Mutating an antibody Fv against a bacterial 4Fe-4S dicluster protein

The target was a bacterial 4Fe-4S dicluster domain-containing protein.

Target sequence: MPKKVRGVLKIREDLCKQCGLCVAVCPVHILDFSKTKINSKGYRPIELTDPDKCVGCAFCAMMCPEGVIDVYREIVEVAE

Starting Fv, with the heavy chain (HC) and light chain (LC) each numbered sequentially: VH: EVQLVESGGGLVQPGGSLRLSCAASEFDFDKYRMSWVRQAPGKGLEWVSVIPGSVITFYADSVKGRFTISRDNSKNTLYLQMNSLRAEDTGVYYCARIGYGPDNYWGQGTLVTVSS VL: DIQMTQSPSSLSASVGDRVTITCQASQDIVTLFNWYQQKPGKAPKLLIFDSSYLQTGVPSRFSASGSGTDFTFTISSLQPEDIATYYCHQFSISSDTFGQGTRLEIK

In silico complex, binder last:
């Protein structure tokens, strides 16, 4: 079975200041601000719009100045 | 359809300056990482610079201190200011939006010639 | 910074031949590794992304594989329209890195 690396994010919503740097750098364009949540600082926190498409590149975590995002990688089997 | 159109190339003497522009259309320009890639005549592709967001920039060692990438998101335009030009900067300069898989677009390039 | 060493630098082959190009990275590459085709006077064209996936519209005679530091690009049966220069490529948040290119000609 072919195997693929998939990214998994841990998001600390209350640290997010809605700066948009992570949105700009995501190569699969699956980050956006929540349409329904407001965090304790009054911002719309970042969220994944399609978590299964994350490729584990960590660009979002590298750009975030507030430490909002941790990136983990897992190996999944991909149906052919 | 996404379009990227470079302009501002031309003939310049060593030590001179040029400013390249790349007009972007048919996408939300401010959401995308933008790059400049160059190609000397008969040679391979060489990455020059990238601007992932609005203010953070990265450069190849060969151009650091001489070239400045910038963008004006209100005008959907990417820029490359090239100072202290050298003969080895001669080539076609491509504007590119490089992302995952099919999210991959290049302009047709603009020629910069640095010659006395 | 990742360095990419591509070989061979040029290659001449006959129609119908199997063509193989290799690319070796200076560090392990997990994702965002691609293969481009460039014809004279044109911008580069993406053929294969994420090491092995064919871009839409790319003929099945093109394939690629590899992981870590060693990557291979193959044309199973060379066609006249495949005359081009081929590049391996990887990008990070701070750079795009290209191999030196392989110029492919037909005998």
């Amino acid at each position: 079975m072919p195997k693929k690396v998939r990214g998994v994010l841990k998001i600390r919503e209350d640290l997010c200041k809605q700066c948009g740097l992570c949105v700009a750098v995501c190569p699969v364009h699956i980050l956006d601000f929540s349409k329904t949540k407001i965090n304790s600082k009054g911002y719309r926190p970042i969220e994944l719009t399609d978590p299964d498409k994350c490729v584990g590149c960590a660009f979002c975590a590298m750009m975030c100045p507030e430490g909002v995002i941790d990136v983990y990688r897992e190996i999944v089997e991909v149906a052919e | 359809e996404v379009q990227l159109v470079e302009s501002g190339g031309g003939l310049v003497q060593p030590g001179g300056s040029l400013r390249l522009s790349c007009a972007a259309s048919e996408f939300d320009f401010d959401k995308y990482r933008m790059s400049w890639v160059r190609q000397a005549p008969g040679k391979g592709l060489e990455w020059v610079s990238v601007i992932p967001g609005s203010v953070i920039t990265f450069y190849a060692d060969s151009v650091k201190g001489r070239f400045t990438i910038s963008r004006d998101n209100s005008k959907n335009t990417l820029y490359l200011q090239m100072n202290s030009l050298r003969a080895e900067d001669t080539g076609v300069y491509y504007c590119a939006r490089i992302g995952y898989g099919p999210d991959n677009y290049w302009g047709q390039g603009t020629l910069v010639t640095v010659s006395s | 910074d990742i360095q990419m060493t591509q070989s061979p630098s040029s290659l001449s082959a006959s129609v119908g031949d199997r063509v193989t190009i290799t690319c070796q990275a200076s560090q392990d590459i997990v994702t965002l590794f691609n293969w481009y085709q460039q014809k004279p006077g044109k911008a580069p064209k993406l053929l294969i992304f994420d090491s092995s996936y064919l871009q839409t519209g790319v003929p099945s005679r093109f394939s690629a594989s590899g992981s870590g530091t060693d990557f291979t690009f193959t044309i199973s049966s060379l066609q006249p329209e495949d005359i081009a220069t081929y590049y391996c490529h990887q990008f990070s948040i701070s750079s795009d890195t290209f191999g030196q290119g392989t110029r492919l000609e037909i005998k």

The structures and the effect of every mutation were predicted by computer, and none was measured.

Trial 1. LC L32F ranked worse than the starting design. The leucine in CDR-L1 had rested against target P27 and F59. The variant could not be placed reliably on the target, so any cost from the larger, more rigid ring is only an inference.

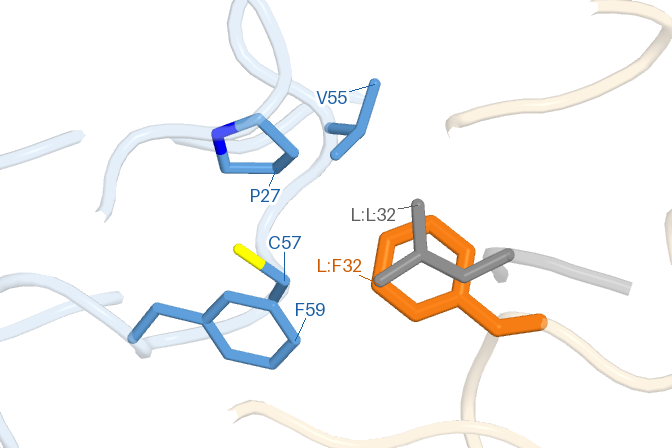
LC L32F near target P27, V55, C57 and F59, with the old side chain gray, the new one orange and target residues blue. The close-ups each come from a single predicted structure, whose polar contacts are dashed; the description keeps to bonds found in a majority of the models.

Trial 2. LC V30A, F91V and I93F together gave a large predicted loss. LC V30 had only grazed target R73, but in CDR-L3, F91 had covered target P27 and F59, and I93 had met V25, F59, M62 and M63. No dependable pose emerged. Reshaping both CDR-L3 side chains may have spoiled their fit to this hydrophobic patch, though no single mutation could be blamed.

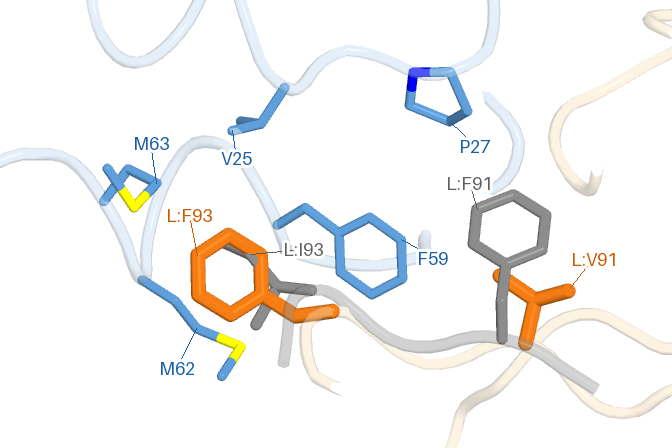
LC I93F and F91V beside target V25, P27, F59, M62 and M63.

Trial 3. HC P52V ranked better and became the current lead. In CDR-H2, the proline had touched target V25, whereas the valine lay against M63. HC K31 also gained a salt bridge to target D32. Valine keeps the site nonpolar without locking the backbone, which may have let the loops settle differently.

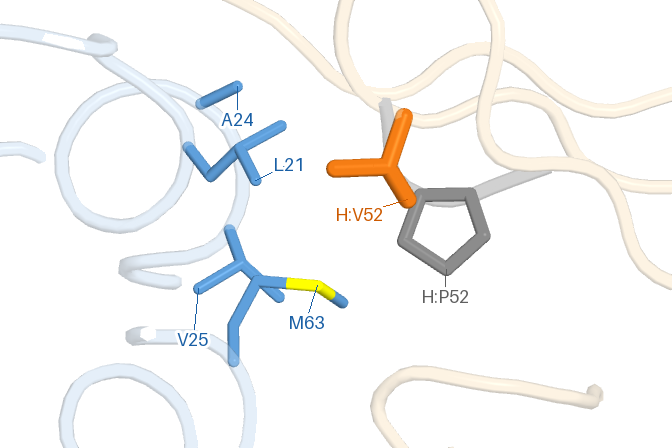
HC P52V among target L21, A24, V25 and M63.

Trial 4. LC V30L with T31V brought a predicted gain, and both were carried forward. Neither CDR-L1 position had held a steady contact in the current lead. Now L30 reached target V5 and R73, and V31 met V55. A longer side chain and a methyl in place of a hydroxyl both plausibly suited this largely nonpolar surface, but their shares of the gain were not separated.

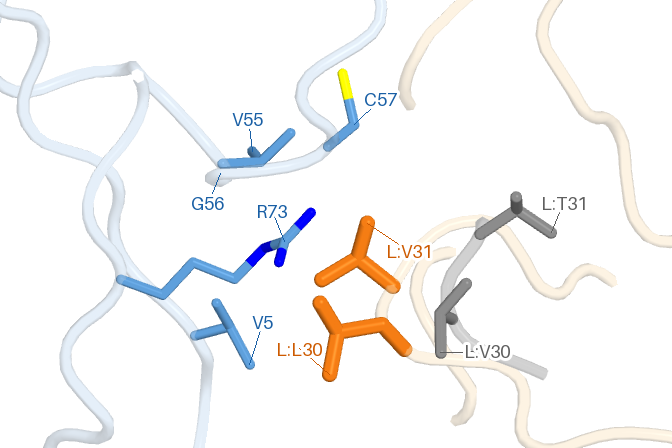
LC V30L and T31V near target V5, V55, C57 and R73, with the old binder laid onto the new pose.

Trial 5. Combining HC K31S, HC I56L and LC S52R produced a predicted loss. In CDR-H1, K31 had leaned on target V23 and paired with D32, while serine only brushed the surface. HC L56 kept target M63 but lost L21, and LC position 52 made no steady contact either way. HC V52 picked up target A24. The missing salt bridge and thinner packing were both plausible causes.

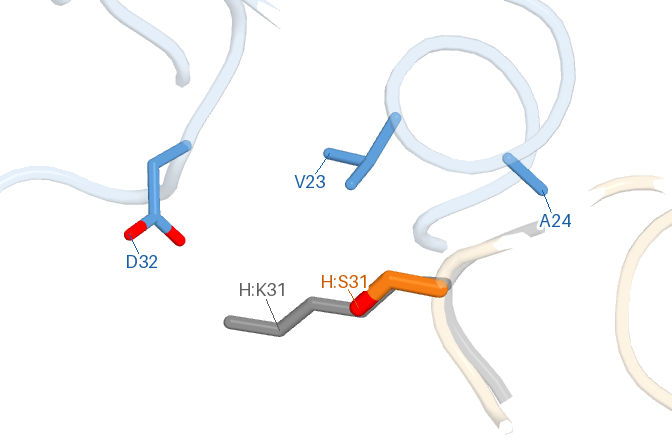
HC K31S next to target V23, A24 and D32.

Trial 6. HC Y100P plus LC L32M ranked far worse. In CDR-H3, Y100 had made a backbone hydrogen bond to target P27 and contacted P27, V28 and V55, while LC L32 sat on P27 and F59. The variant had no trustworthy pose. Proline lacks a backbone NH and restricts the loop, so it may have broken that bond, although the methionine could also have contributed.

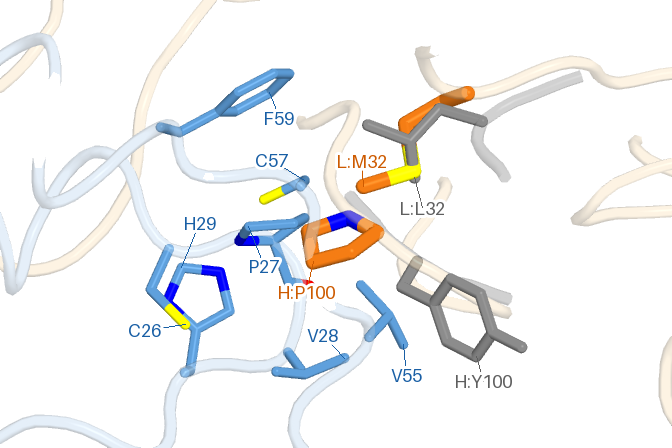
HC Y100P and LC L32M near target P27, V28, V55 and F59, with the variant laid onto the earlier design's pose.

Trial 7. LC F91P alone caused a large predicted loss. The phenylalanine had lain against target P27 and F59, and without it the binding position was uncertain. Aromatic rings stack well on both proline and phenylalanine, so the mutation probably removed valuable packing, and it may also have bent CDR-L3.

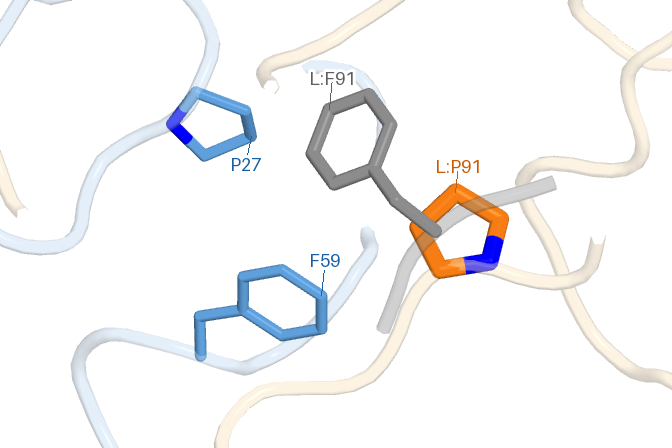
LC F91P facing target P27 and F59.

Trial 8. HC G53S, G99M and Y100Q ranked better, and all three entered the current lead. Where HC G99 had scarcely reached target P27, methionine spread over P27, V28 and H29. HC Q100 kept the backbone bond and contacts with target P27 and V28 but gave up V55, while HC S53 only skimmed L21. HC Y32 replaced HC D103 as the hydrogen-bond partner of target H29. LC V31 gained target C57, and LC L30 loosened from R73. The methionine's packing was a possible benefit, but this trial could not assign credit.

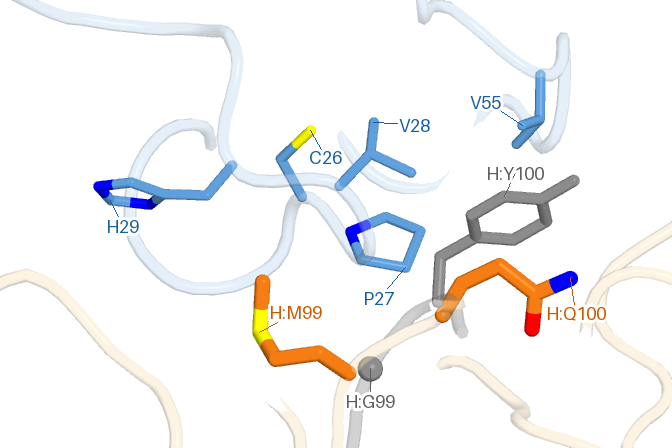
HC Y100Q and G99M against target P27, V28, H29 and V55.

Trial 9. A large predicted loss followed HC D103L. This CDR-H3 aspartate had no steady target contact in the current lead, and leucine merely grazed target H29. HC M99 lost target V28, and the contact with C57 passed from LC V31 to LC L30. These small shifts hardly explained so large a drop. Perhaps the aspartate supported the loop's shape or provided a favorable charge near target H29.

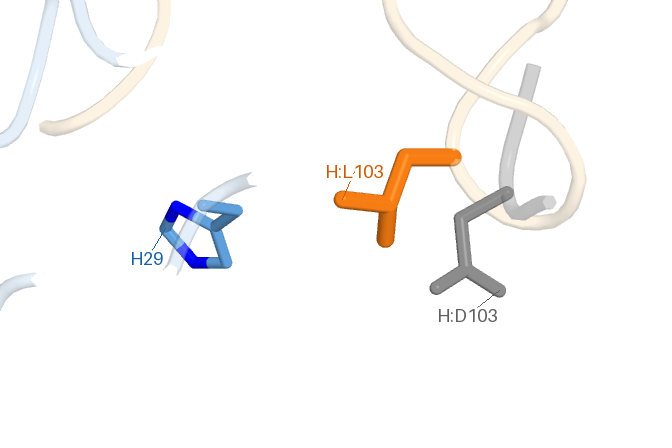
HC D103L beside target H29.

Trial 10. HC D103L paired with LC V31T also ranked far worse. LC V31 had nestled against target V5, V55 and C57, and the more polar threonine held none of them steadily. HC L103 again just brushed target H29, and HC M99 lost V28. The contacts favored valine, but D103L was so costly alone that the threonine's effect on the ranking was unclear.

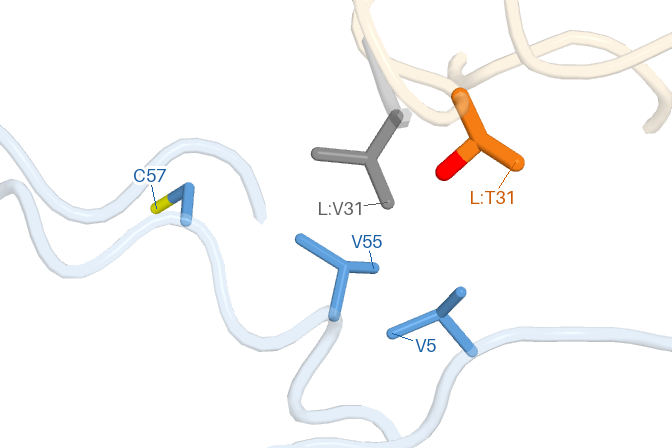
LC V31T near target V5, V55 and C57.

Trial 11. HC D103L, LC L30I and LC F91P gave a large predicted loss, with no reliable pose. LC L30 had made only glancing contact with target V5 and R73. The other two mutations had each been damaging alone, so the result said little about isoleucine.

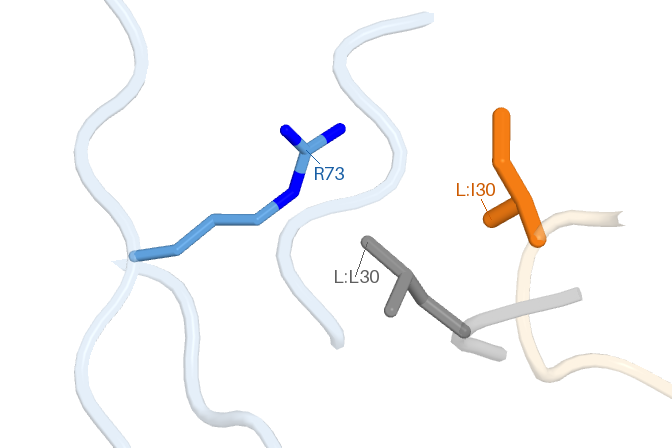
LC L30I near target R73, with the variant laid onto the earlier design's pose.

Trial 12. Reverting with HC M99G and Q100Y left the ranking about level, and the current lead stayed. Glycine surrendered most of the methionine's packing, but tyrosine regained target V55 and kept the backbone bond to P27. The hydrogen bond to target H29 moved back from HC Y32 to HC D103. LC L30 and D50 gained target R73 and K4, respectively, while LC V31 lost C57. The two CDR-H3 pairs therefore looked like comparable solutions. Since this variant differed from the trial 4 design only by HC G53S, that serine may have helped in trial 8, though its faint contact did not show how.

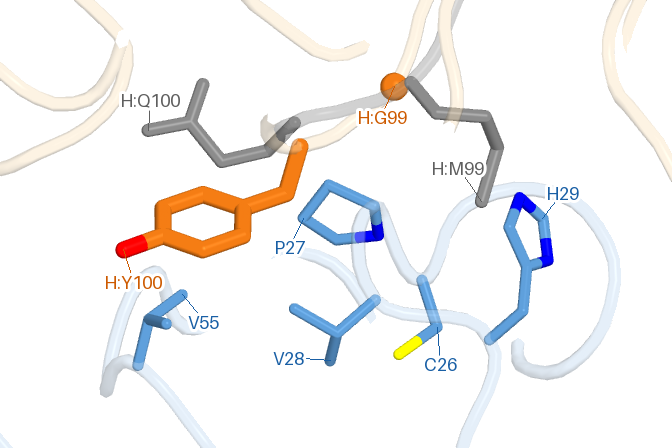
HC Q100Y and M99G alongside target P27, V28, H29 and V55.

Trial 13. With HC Q100Y, HC D103L and LC V31T, the design ranked far worse. HC Q100 had gripped target P27 and V28, and LC V31 had covered V5, V55 and C57, but the variant's placement was too uncertain to read. D103L could have accounted for the drop, leaving tyrosine beside HC M99 without a fair test.

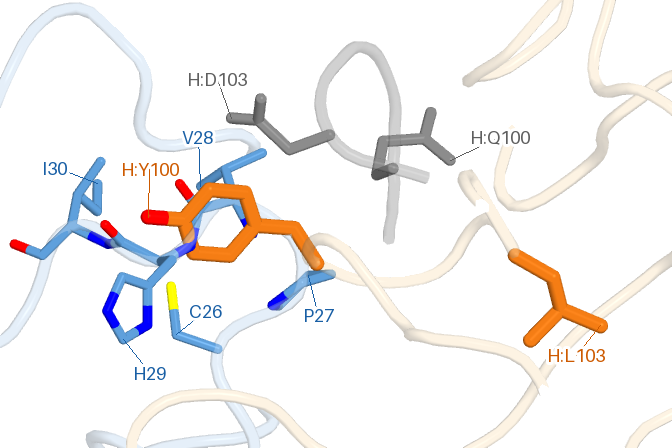
HC Q100Y and D103L near target P27, V28 and H29, with the variant laid onto the earlier design's pose.

Trial 14. LC L30I made essentially no predicted difference and was not kept. Leucine had been at the edge of contact with target V5 and R73, and isoleucine touched nothing consistently. By this stage the position seemed peripheral enough to accept either shape.

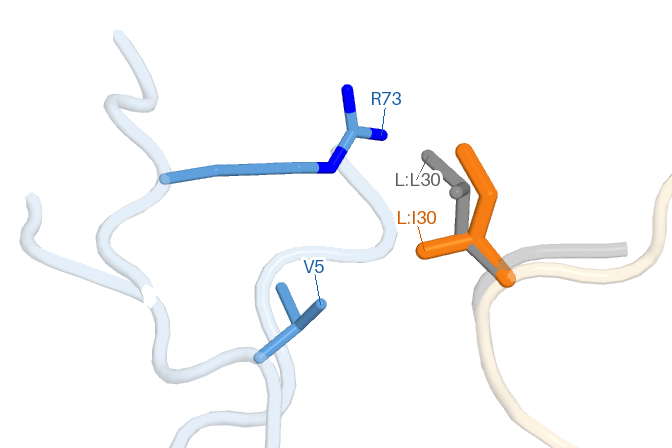
LC L30I near target V5 and R73.

Trial 15. HC I56T, LC L32F and LC Y53N resulted in a large predicted loss. HC T56 retained target M63 but lost L21, and LC N53 gave up the tyrosine's faint contacts with K4 and V78. LC F32 kept target P27 and F59 and added V55 and C57, while LC V31 lost C57. The ring could thus be accommodated, but it may have competed with its neighbor. It had also ranked worse alone in trial 1, although here the other mutations could share the blame.

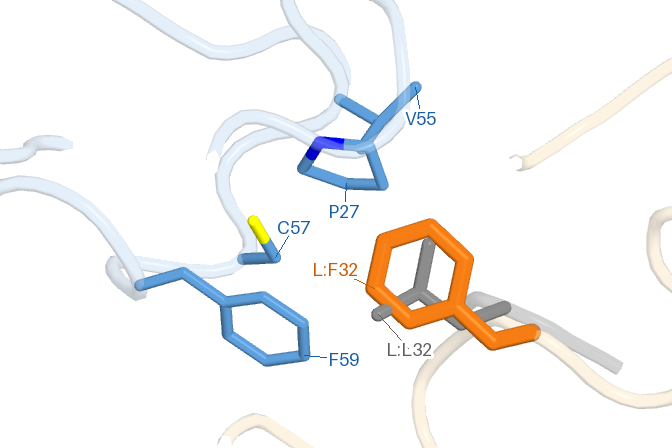
LC L32F among target P27, V55, C57 and F59.

Trial 16. On its own, HC M99G ranked worse. Packing across target P27, V28 and H29 shrank to a light touch on P27, and HC Y32 lost its hydrogen bond to H29. Read with trial 12, this suggested that glycine was adequate beside HC Y100, whereas the slimmer Q100 needed the methionine's bulk.

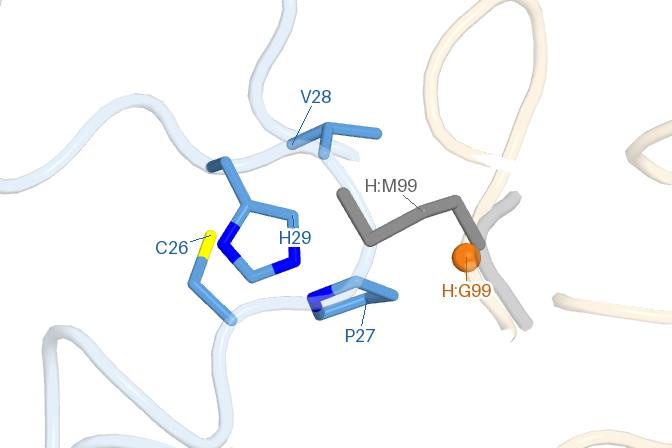
HC M99G next to target P27, V28 and H29.

The best design was the one from trial 8, carrying HC P52V, G53S, G99M and Y100Q with LC V30L and T31V. It ranked far better than the start, and its predicted interface was moderately confident.

Final sequence: VH: EVQLVESGGGLVQPGGSLRLSCAASEFDFDKYRMSWVRQAPGKGLEWVSVIVSSVITFYADSVKGRFTISRDNSKNTLYLQMNSLRAEDTGVYYCARIMQGPDNYWGQGTLVTVSS VL: DIQMTQSPSSLSASVGDRVTITCQASQDILVLFNWYQQKPGKAPKLLIFDSSYLQTGVPSRFSASGSGTDFTFTISSLQPEDIATYYCHQFSISSDTFGQGTRLEIK

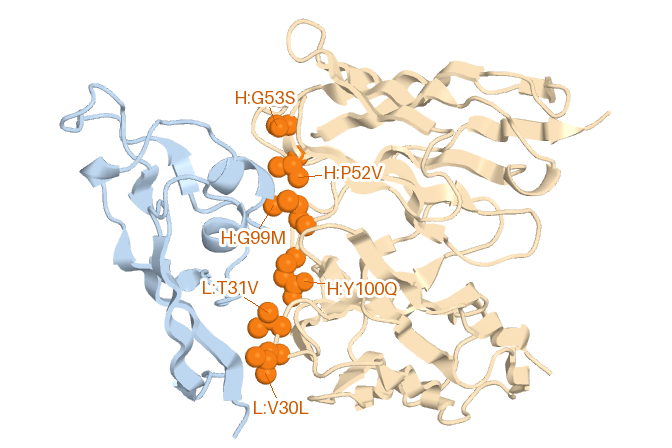
The whole final complex, with the target pale blue, the binder pale orange and side chains that differ from the start as orange spheres.

Against this target, the predictions favored well-fitted nonpolar side chains around its P27 and F59: an aromatic ring at LC 91, leucine at LC 32, and isoleucine at LC 93 reaching on to M62 and M63. LC V31 covered target V5, V55 and C57, and HC I56 bridged L21 and M63, though neither was tested alone. Valine was preferred to proline at HC 52. CDR-H3 did best with a backbone bond from HC 100 to target P27 and a bulky residue to cover V28, through either M99 with Q100 or G99 with Y100.

The modelled polar anchors were HC K31 with target D32, HC Y32 with H29, and the backbone of HC R33 with A24. The predictions favored keeping HC D103 even without a steady contact. They argued against leucine there, proline at LC 91 and probably HC 100, phenylalanine at LC 32, and glycine at HC 99 beside Q100.